Target: circadian clock protein KaiB from Persicimonas caeni.

Target sequence: MSVNVNSASDVSTSSKNLHVAGDTPAGTRPMNKPSDQTLQLRLYVAPNSRASTLARRNLETALDILQPHEADVEVVDVTEHPRRAARDGALVTPLLVRVQPEPRRKVGGTLEDQKSLLAVLSGLS

Starting nanobody, numbered sequentially along the chain: QVQLQESGGGLVQAGGSLRLSCAASGSTIRTSTLTWYRQAPGKQREWVATMKRDGRTIYASSVEGRFTLSRDNAKNTVYLQMNSLKPEDTAVYYCNLKVKYLQYWGQGTQVTVSS

The predicted pose of the binder on its target:
Amino acid sequence: MSVNVNSASDVSTSSKNLHVAGDTPAGTRPMNKPSDQTLQLRLYVAPNSRASTLARRNLETALDILQPHEADVEVVDVTEHPRRAARDGALVTPLLVRVQPEPRRKVGGTLEDQKSLLAVLSGLS
Amino acid sequence: QVQLQESGGGLVQAGGSLRLSCAASGSTIRTSTLTWYRQAPGKQREWVATMKRDGRTIYASSVEGRFTLSRDNAKNTVYLQMNSLKPEDTAVYYCNLKVKYLQYWGQGTQVTVSS
Repeated sequence: MSVNVNSASDVSTSSKNLHVAGDTPAGTRPMNKPSDQTLQLRLYVAPNSRASTLARRNLETALDILQPHEADVEVVDVTEHPRRAARDGALVTPLLVRVQPEPRRKVGGTLEDQKSLLAVLSGLS
Repeated sequence: QVQLQESGGGLVQAGGSLRLSCAASGSTIRTSTLTWYRQAPGKQREWVATMKRDGRTIYASSVEGRFTLSRDNAKNTVYLQMNSLKPEDTAVYYCNLKVKYLQYWGQGTQVTVSS
């Protein structure tokens, strides 16, 4: 699967994020150098998993509290996107990966600790 | 869980037509934003067209007038009708569904336009 996006902080000319060439709709834009203000997340999930369902819901709740101004948040089914999952080390799901802000963070499990989750999403941990 | 399944890709002669489908399960397309992207080998992913939650559609200038989005809420499916296809349209086409903050991607369907 080629939907995986690399960090825009690479100096290479090839970016694979939601970055698009040419016209872009509102709320979608060409990939630029990432900023500390941009929240980029991937939540790796498995189908028919209670734990994955809980993680998704807890992430949604945290995002509703945080109300990020700029966010690129993807939910990735590991059975449909195994190459992306392998690249991020998502051998056990659910796995939340904060791609930005740096440093990269990984949080496994159902994300039930709301205080810790908000700290990760805010860049404070 | 939300899943997207693209279909309808294939090999077609220049000037021909294809209709792509993106069928969603686990969430309704009626209240979500659905976007088609495409990616040719070695190139960046390119935005193609978006159907907004209210049903309005917008298109990249490279496809406007040739591609048309439509929606079947009963089948929970968005279609991309692609007419007057050109070799430059050759790519893997992906659908993306955005539900509030969260985005979901399909696996893609190959479209190949021969001259």

All structures and binding outcomes here were computed, and none was tested by experiment.

## Variant 1: N96K and L102Y

Predicted binding worsened with N96K and L102Y, both in the binder's CDR3 loop. Asn96 had made no consistent contact, while Leu102 had rested against KaiB's helical Arg56 and Glu60 and its strand residues Val73 and Val75. The variant could not be placed reliably. Tyrosine's hydroxyl may have suited this partly nonpolar site poorly, but either mutation could have been responsible. The starting design remained the baseline.

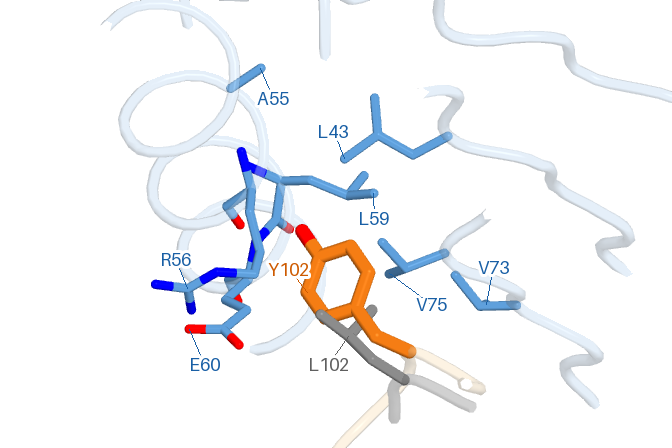
L102Y, overlaid on the earlier pose near KaiB's Arg56, Glu60, Val73 and Val75, with the old side chain gray, the new one orange and target residues blue. Throughout, dashed lines are the polar contacts of just the one model drawn; the description keeps to bonds found in a majority of the models.

## Variant 2: L102V and Y104W

Introduced into the baseline's CDR3, L102V and Y104W produced a predicted loss in binding. The binder's Leu102 and Tyr104 had both touched KaiB's Val75, and no dependable complex emerged after their replacement. Valine is shorter than leucine and may have failed to span the gap between helix and strand, although this pair alone could not assign the loss.

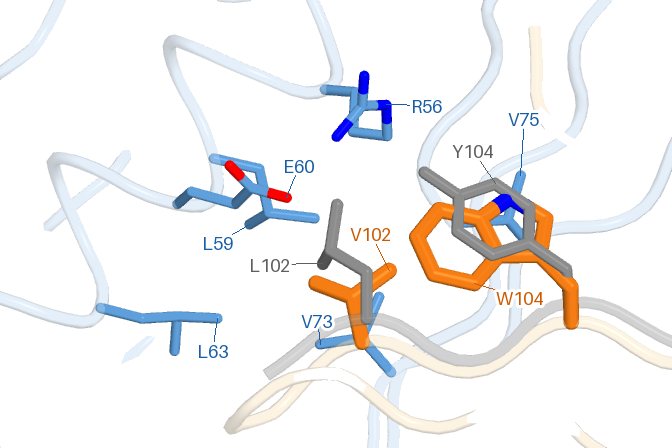
L102V and Y104W beside KaiB's Arg56, Glu60, Val73 and Val75.

## Variant 3: Y104W

Against the same baseline, Y104W alone raised predicted affinity. Where tyrosine had touched only KaiB's Val75, tryptophan also reached Arg56, plausibly because its larger ring offers a broad face to an arginine side chain. The binder shifted, bringing its Gln103 against the target's Glu74 and giving its Tyr101 a contact with Ala71 and a backbone hydrogen bond to Val73 of KaiB.

Y104W was carried forward. Its gain also identified L102V as the harmful part of variant 2.

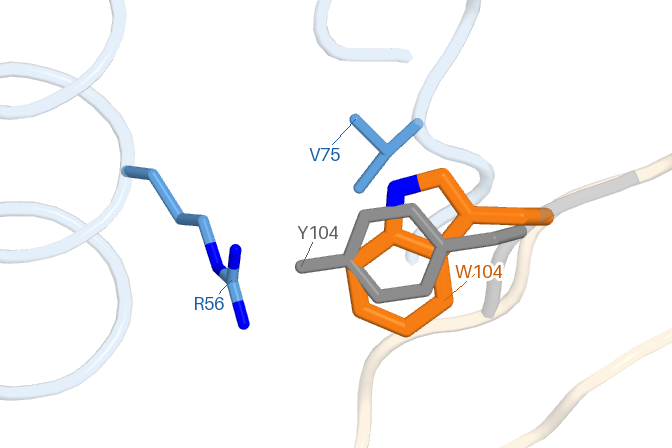
Y104W beside KaiB's Arg56 and Val75.

## Variant 4: K98R and Q103T

Once K98R and Q103T were introduced into CDR3, the modelled interaction weakened. Lys98 had only grazed KaiB's Asp72, whereas arginine formed a salt bridge with it in a shifted pose. Thr103 kept the backbone pairing with the target's Val73 and Val75 and added a hydrogen bond to the Val73 backbone. However, glutamine's bond to Asp72 and contact with Glu74 disappeared, and the contacts did not show why the balance was unfavorable.

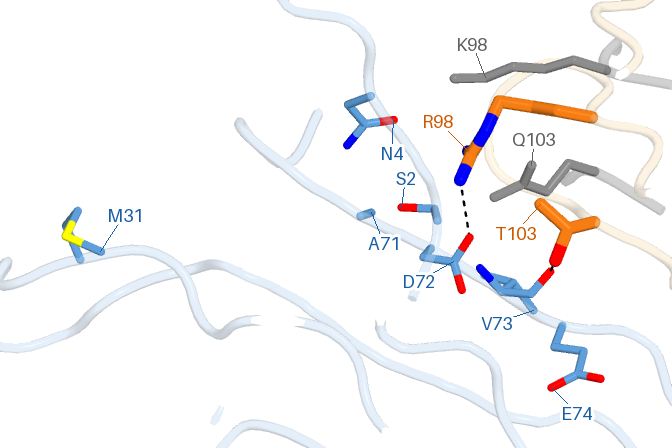
K98R and Q103T near KaiB's Asp72, Val73 and Glu74.

## Variant 5: Y101F and L102V

Computed binding worsened sharply with the CDR3 mutations Y101F and L102V. Tyr101 had lain against KaiB's Leu63, Pro68 and Ala71, but the variant had no trustworthy placement. Shortening the binder's residue 102 had already been costly, so the effect of removing the tyrosine hydroxyl remained uncertain.

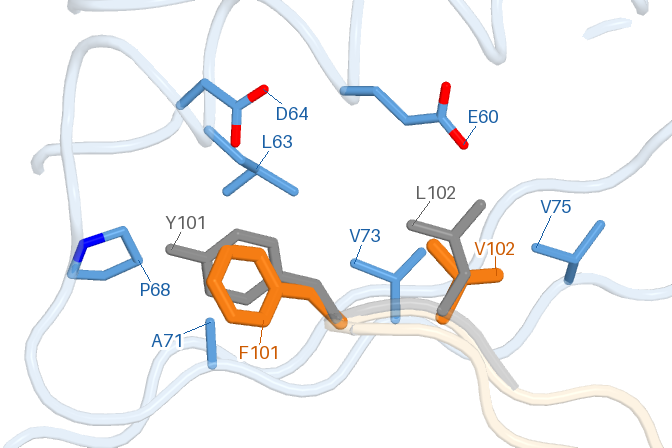
Y101F and L102V, overlaid on the earlier pose near KaiB's Leu63, Pro68, Ala71 and Val73.

## Variant 6: L102K and Q103N

Added to the baseline, L102K and Q103N produced a large loss in predicted binding, with no reliable complex. Lysine would bring a charge to where leucine had met KaiB's Val73 and Val75, and the nearby target Arg56 could repel it. Asparagine might also fall short of glutamine's partners on KaiB, Asp72 and Glu74.

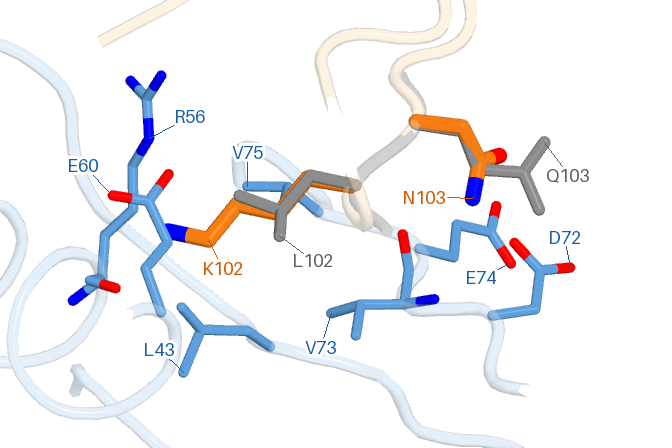
L102K and Q103N, overlaid on the earlier pose near KaiB's Arg56, Glu60 and Asp72 through Val75.

## Variant 7: I58F and Q103K

Relative to the baseline, I58F in CDR2 and Q103K in CDR3 lowered expected affinity. The binder's Ile58 had no lasting target contact, while its Gln103 had engaged KaiB's Asp72 and Glu74. Lysine could in principle complement those acids, yet no convincing pose emerged. Matching charges was apparently insufficient, at least alongside I58F.

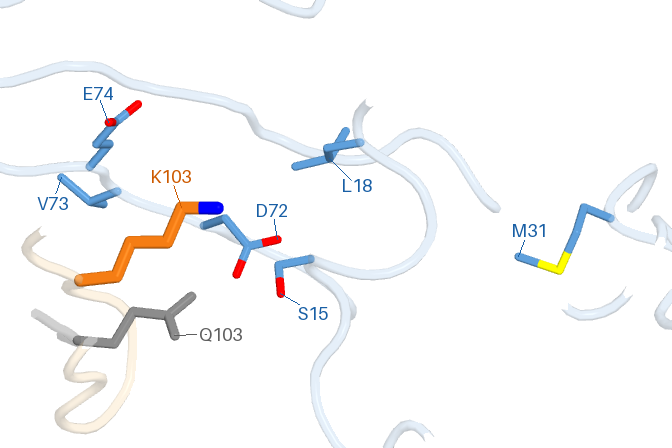
Q103K near KaiB's Asp72, Val73 and Glu74.

## Variant 8: K98R

Once K98R was introduced alone, the predicted interaction weakened greatly. Lysine's marginal contact with KaiB's Asp72 gave way to an unresolved pose, leaving the size of the loss unexplained. Variant 4 had lost less on the same baseline, suggesting that the binder's Thr103 helped accommodate the arginine.

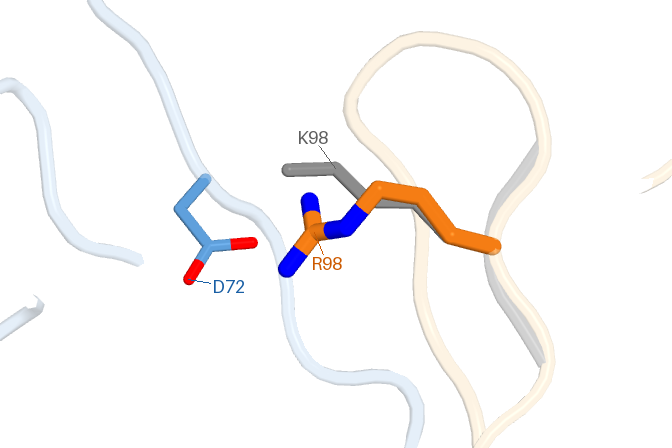
K98R, overlaid on the earlier pose beside KaiB's Asp72.

## Variant 9: K98N and W104D

Modelled binding fell steeply with K98N and W104D, and the binder found no dependable position. Aspartate could in principle pair with KaiB's Arg56, but it lacks the surface that tryptophan had laid over Arg56 and Val75. That was a likely cause, although removing the binder's positive charge near the target's Asp72 may have contributed.

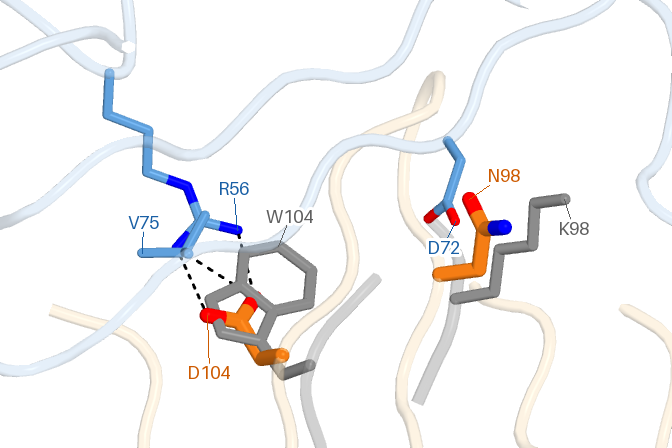
K98N and W104D near KaiB's Arg56, Asp72 and Val75.

## Variant 10: I58Y and Q103Y

Introduced together, I58Y and Q103Y produced essentially no net change in predicted binding and were not kept. The binder's residue 58 still had no regular partner. In a shifted pose, its Tyr103 traded glutamine's hydrogen bond for packing along KaiB's Asp72, Val73 and Glu74. Backbone pairing with Val73 and Val75 survived, which may explain why so different a side chain was tolerated.

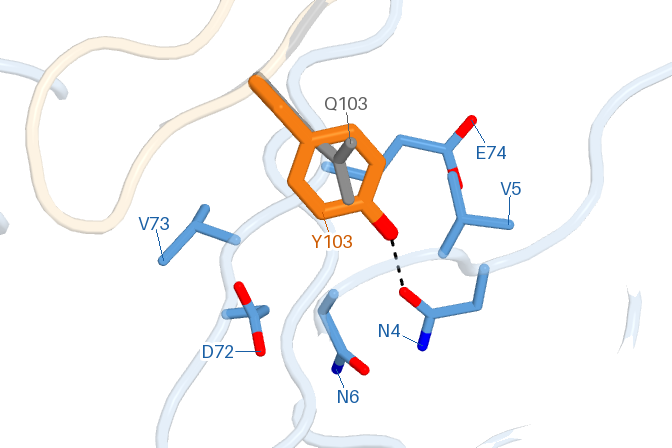
Q103Y near KaiB's Asp72, Val73 and Glu74, with the old binder overlaid on the new pose.

## Variant 11: Q103R and W104I

Compared with the baseline, Q103R and W104I markedly lowered computed affinity and left the pose uncertain. Isoleucine is hydrophobic, but probably could not cover KaiB's Arg56 and Val75 as the flat tryptophan ring had. Arginine also replaced the glutamine that had bonded to the target's Asp72, so the cause could not be isolated.

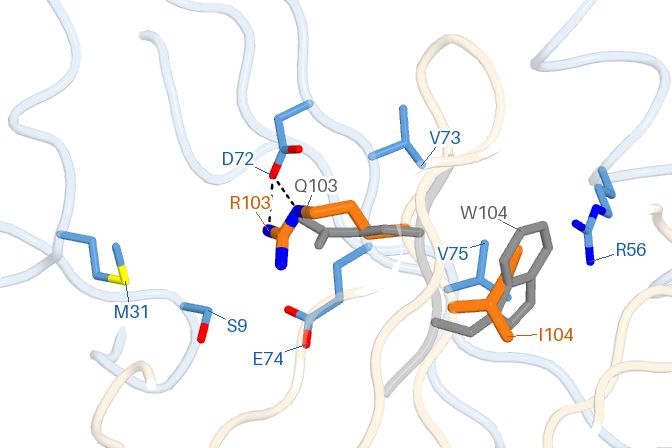
Q103R and W104I near KaiB's Arg56, Asp72, Glu74 and Val75.

## Variant 12: T50H

With T50H introduced into CDR2, the modelled interaction became much weaker. Thr50 had made no persistent contact with KaiB, yet the variant could not be positioned with confidence. The contacts offered no explanation, though the bulkier ring may have disturbed neighboring binder residues.

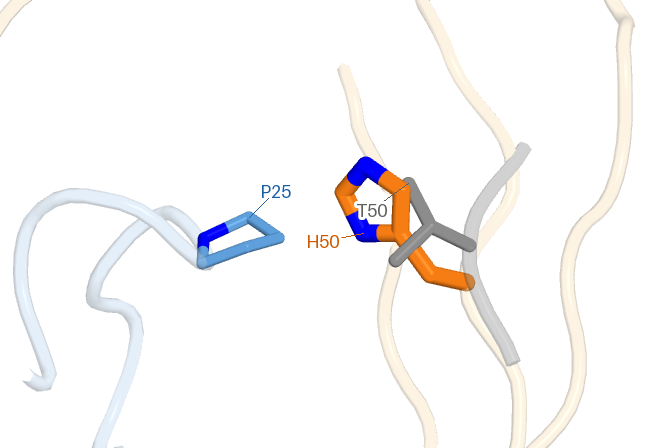
T50H near KaiB's Pro25.

## Variant 13: L102F and Q103T

Predicted binding improved greatly with L102F and Q103T. Phe102 kept leucine's contacts with KaiB's Arg56, Glu60, Val73 and Val75 and also reached Leu59, suggesting that the nonpolar ring filled the space between helix and strand more completely. Thr103 preserved the backbone pairing and the bond to the target's Asp72, and added a hydrogen bond to the Val73 backbone.

As the pose adjusted, the binder's Lys100 and Tyr101 settled against KaiB's Glu60, the lysine forming a salt bridge. Tyr101 left the target's Ala71, and binder Gln1 lost a hydrogen bond to target Thr53. Both mutations entered the baseline, and the credit belonged to the pair.

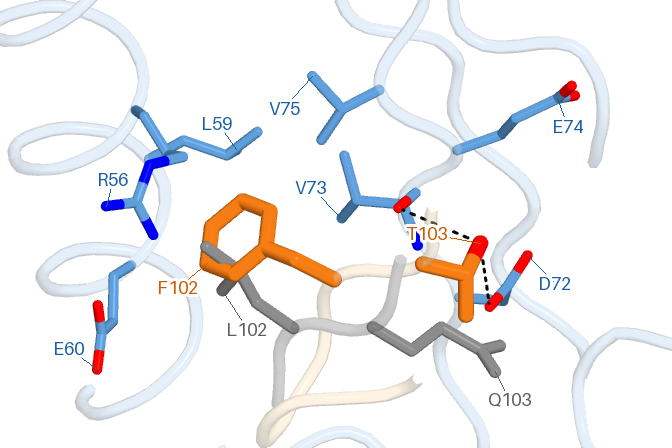
L102F and Q103T beside KaiB's Arg56, Leu59, Glu60 and Asp72 through Val75.

## Variant 14: Y101E and F102Y

Placed in the new baseline, Y101E and F102Y produced a large predicted loss in binding, with no credible placement. Tyr101 had contacted KaiB's Glu60, Leu63, Asp64 and Pro68, hydrogen bonding to Asp64 and the Leu63 backbone. Glutamate there would probably be repelled by the acidic helix. F102Y may also have buried a hydroxyl among nonpolar groups, as suspected in variant 1.

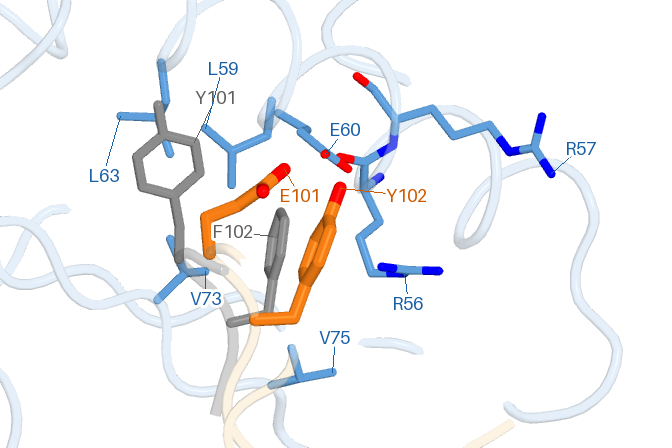
Y101E and F102Y, overlaid on the earlier pose near KaiB's Leu59, Glu60, Leu63 and Val73.

## Variant 15: T50D and F102L

Against the baseline, T50D and F102L lowered predicted affinity. The binder's Thr50 had only brushed KaiB's Pro25, and aspartate found no stable partner. Restoring leucine removed the contact with the target's Leu59. The pose moved, separating binder Lys100 from target Glu60 and binder Trp47 from target Thr24, although Tyr101 regained KaiB's Ala71. This partial reversal of variant 13 supported a role for phenylalanine, without excluding a cost from T50D.

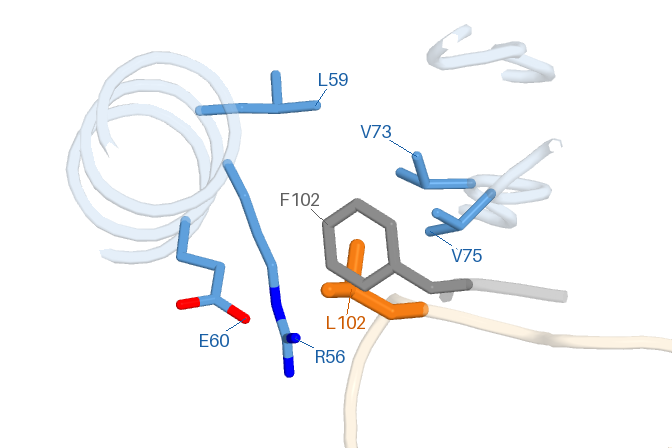
F102L among KaiB's Arg56, Leu59, Glu60, Val73 and Val75.

## Variant 16: L34M

After L34M was introduced into CDR1, the computed interaction persisted at about the same strength. The pose shifted, but neither leucine nor methionine engaged KaiB consistently, as might be expected of a conservative exchange outside the interface. The mutation was not retained.

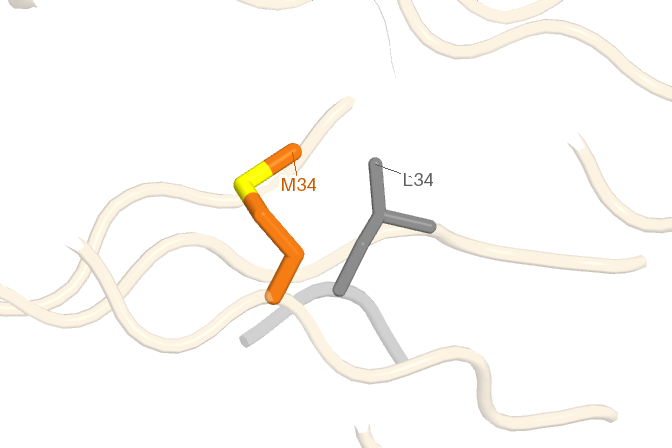
L34M, with no target residue close enough to be drawn.

## Variant 17: I58K and K98R

Predicted binding improved with I58K and K98R, and both were carried forward. The binder's residue 58 remained without a steady contact, while Arg98 turned a glancing approach to KaiB's Ala71 and Asp72 into a salt bridge with Asp72. The accompanying shift cost the packing of binder Trp47 against target Thr24 and of binder Tyr101 against target Asp64.

K98R had featured in losses in variants 4 and 8, the former with this same salt bridge. Phe102 may have seated the loop in a way that better suited arginine, or Lys58 may have helped indirectly. No variant separated these possibilities.

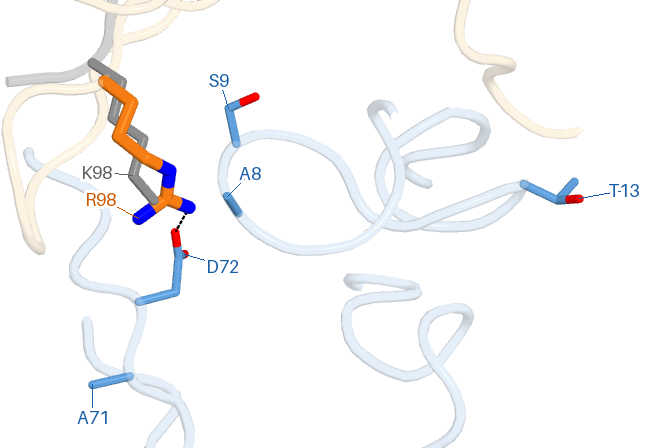
K98R near KaiB's Thr13, Ala71 and Asp72.

## Variant 18: T33Q and Y101I

Added to this baseline, T33Q in CDR1 and Y101I in CDR3 produced a severe loss in modelled binding, and no reliable complex formed. Thr33 had lacked a regular target contact. Tyr101 had lain against KaiB's Glu60 and Leu63 and bonded to Asp64 and the Leu63 backbone. Isoleucine has neither the reach nor the hydroxyl for that role, making it the likelier cause.

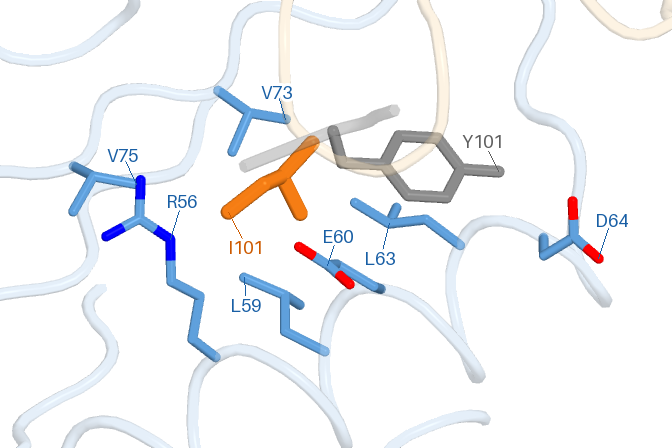
Y101I near KaiB's Glu60, Leu63, Asp64 and Val73.

## Variant 19: K52T and Y101I

From the same baseline, K52T in CDR2 and Y101I sharply lowered expected affinity. The binder's Lys52 had made no sustained contact with KaiB, and the pose was again unresolved. Similar losses with different companion mutations strengthened the inference that Tyr101 mattered, although Y101I was never tested alone.

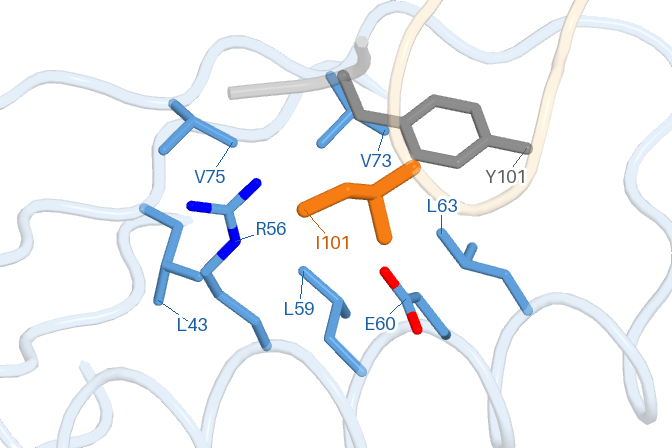
Y101I near KaiB's Leu59, Glu60, Leu63 and Val73.

## The resulting design and what KaiB favors

The best design overall was variant 17, carrying I58K, K98R, L102F, Q103T and Y104W. It was predicted to bind far better than the starting nanobody, and its interface was modelled with confidence.

Final sequence: QVQLQESGGGLVQAGGSLRLSCAASGSTIRTSTLTWYRQAPGKQREWVATMKRDGRTKYASSVEGRFTLSRDNAKNTVYLQMNSLKPEDTAVYYCNLRVKYFTWWGQGTQVTVSS

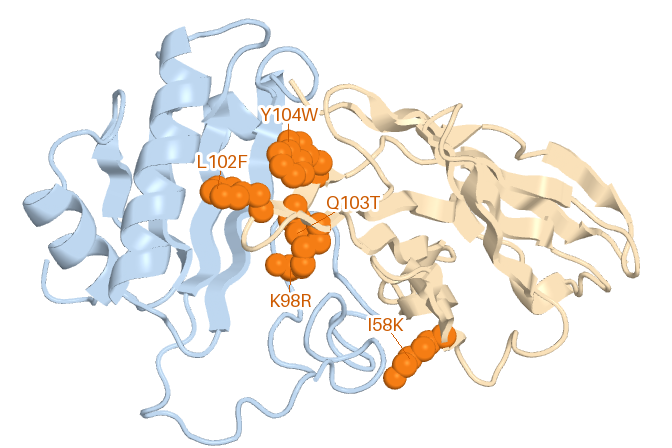
The whole final complex, with KaiB pale blue, the binder pale orange and side chains that differ from the start as orange spheres.

The predictions favored a CDR3 that paired its backbone with KaiB's strand at Val73 and Val75 while its side chains covered the neighboring helix. Aromatic residues formed the center: Tyr101 with a hydroxyl for the target's Asp64 and Leu63 backbone, Phe102 with a nonpolar ring reaching the target's Leu59, and Trp104 with a broad face over KaiB's Arg56 and Val75. Only Y104W was shown to improve a baseline by itself. At binder position 103, threonine supported the strand pairing, and glutamine and tyrosine were also compatible.

Around this center, the models favored positive side chains facing acids: binder Lys100 at KaiB's Glu60 and Asp64, and binder Arg98 at Asp72, the latter part of a gain only alongside Lys58, Phe102 and Thr103. The unmutated framework also contributed, with Gln3 bonding to KaiB's Glu80, Arg45 to its Leu18 backbone, Tyr37 resting on its Ser15 and Leu18, and Trp105 on its Leu18 and Glu74.

On the binder, the predictions argued most directly against valine at 102, histidine at 50 and K98R without its supporting changes. With less certainty, because the mutations came in pairs, they also disfavored replacing Tyr101, putting tyrosine or lysine at 102, using asparagine or a positive residue at 103, and giving up the aromatic ring at 104.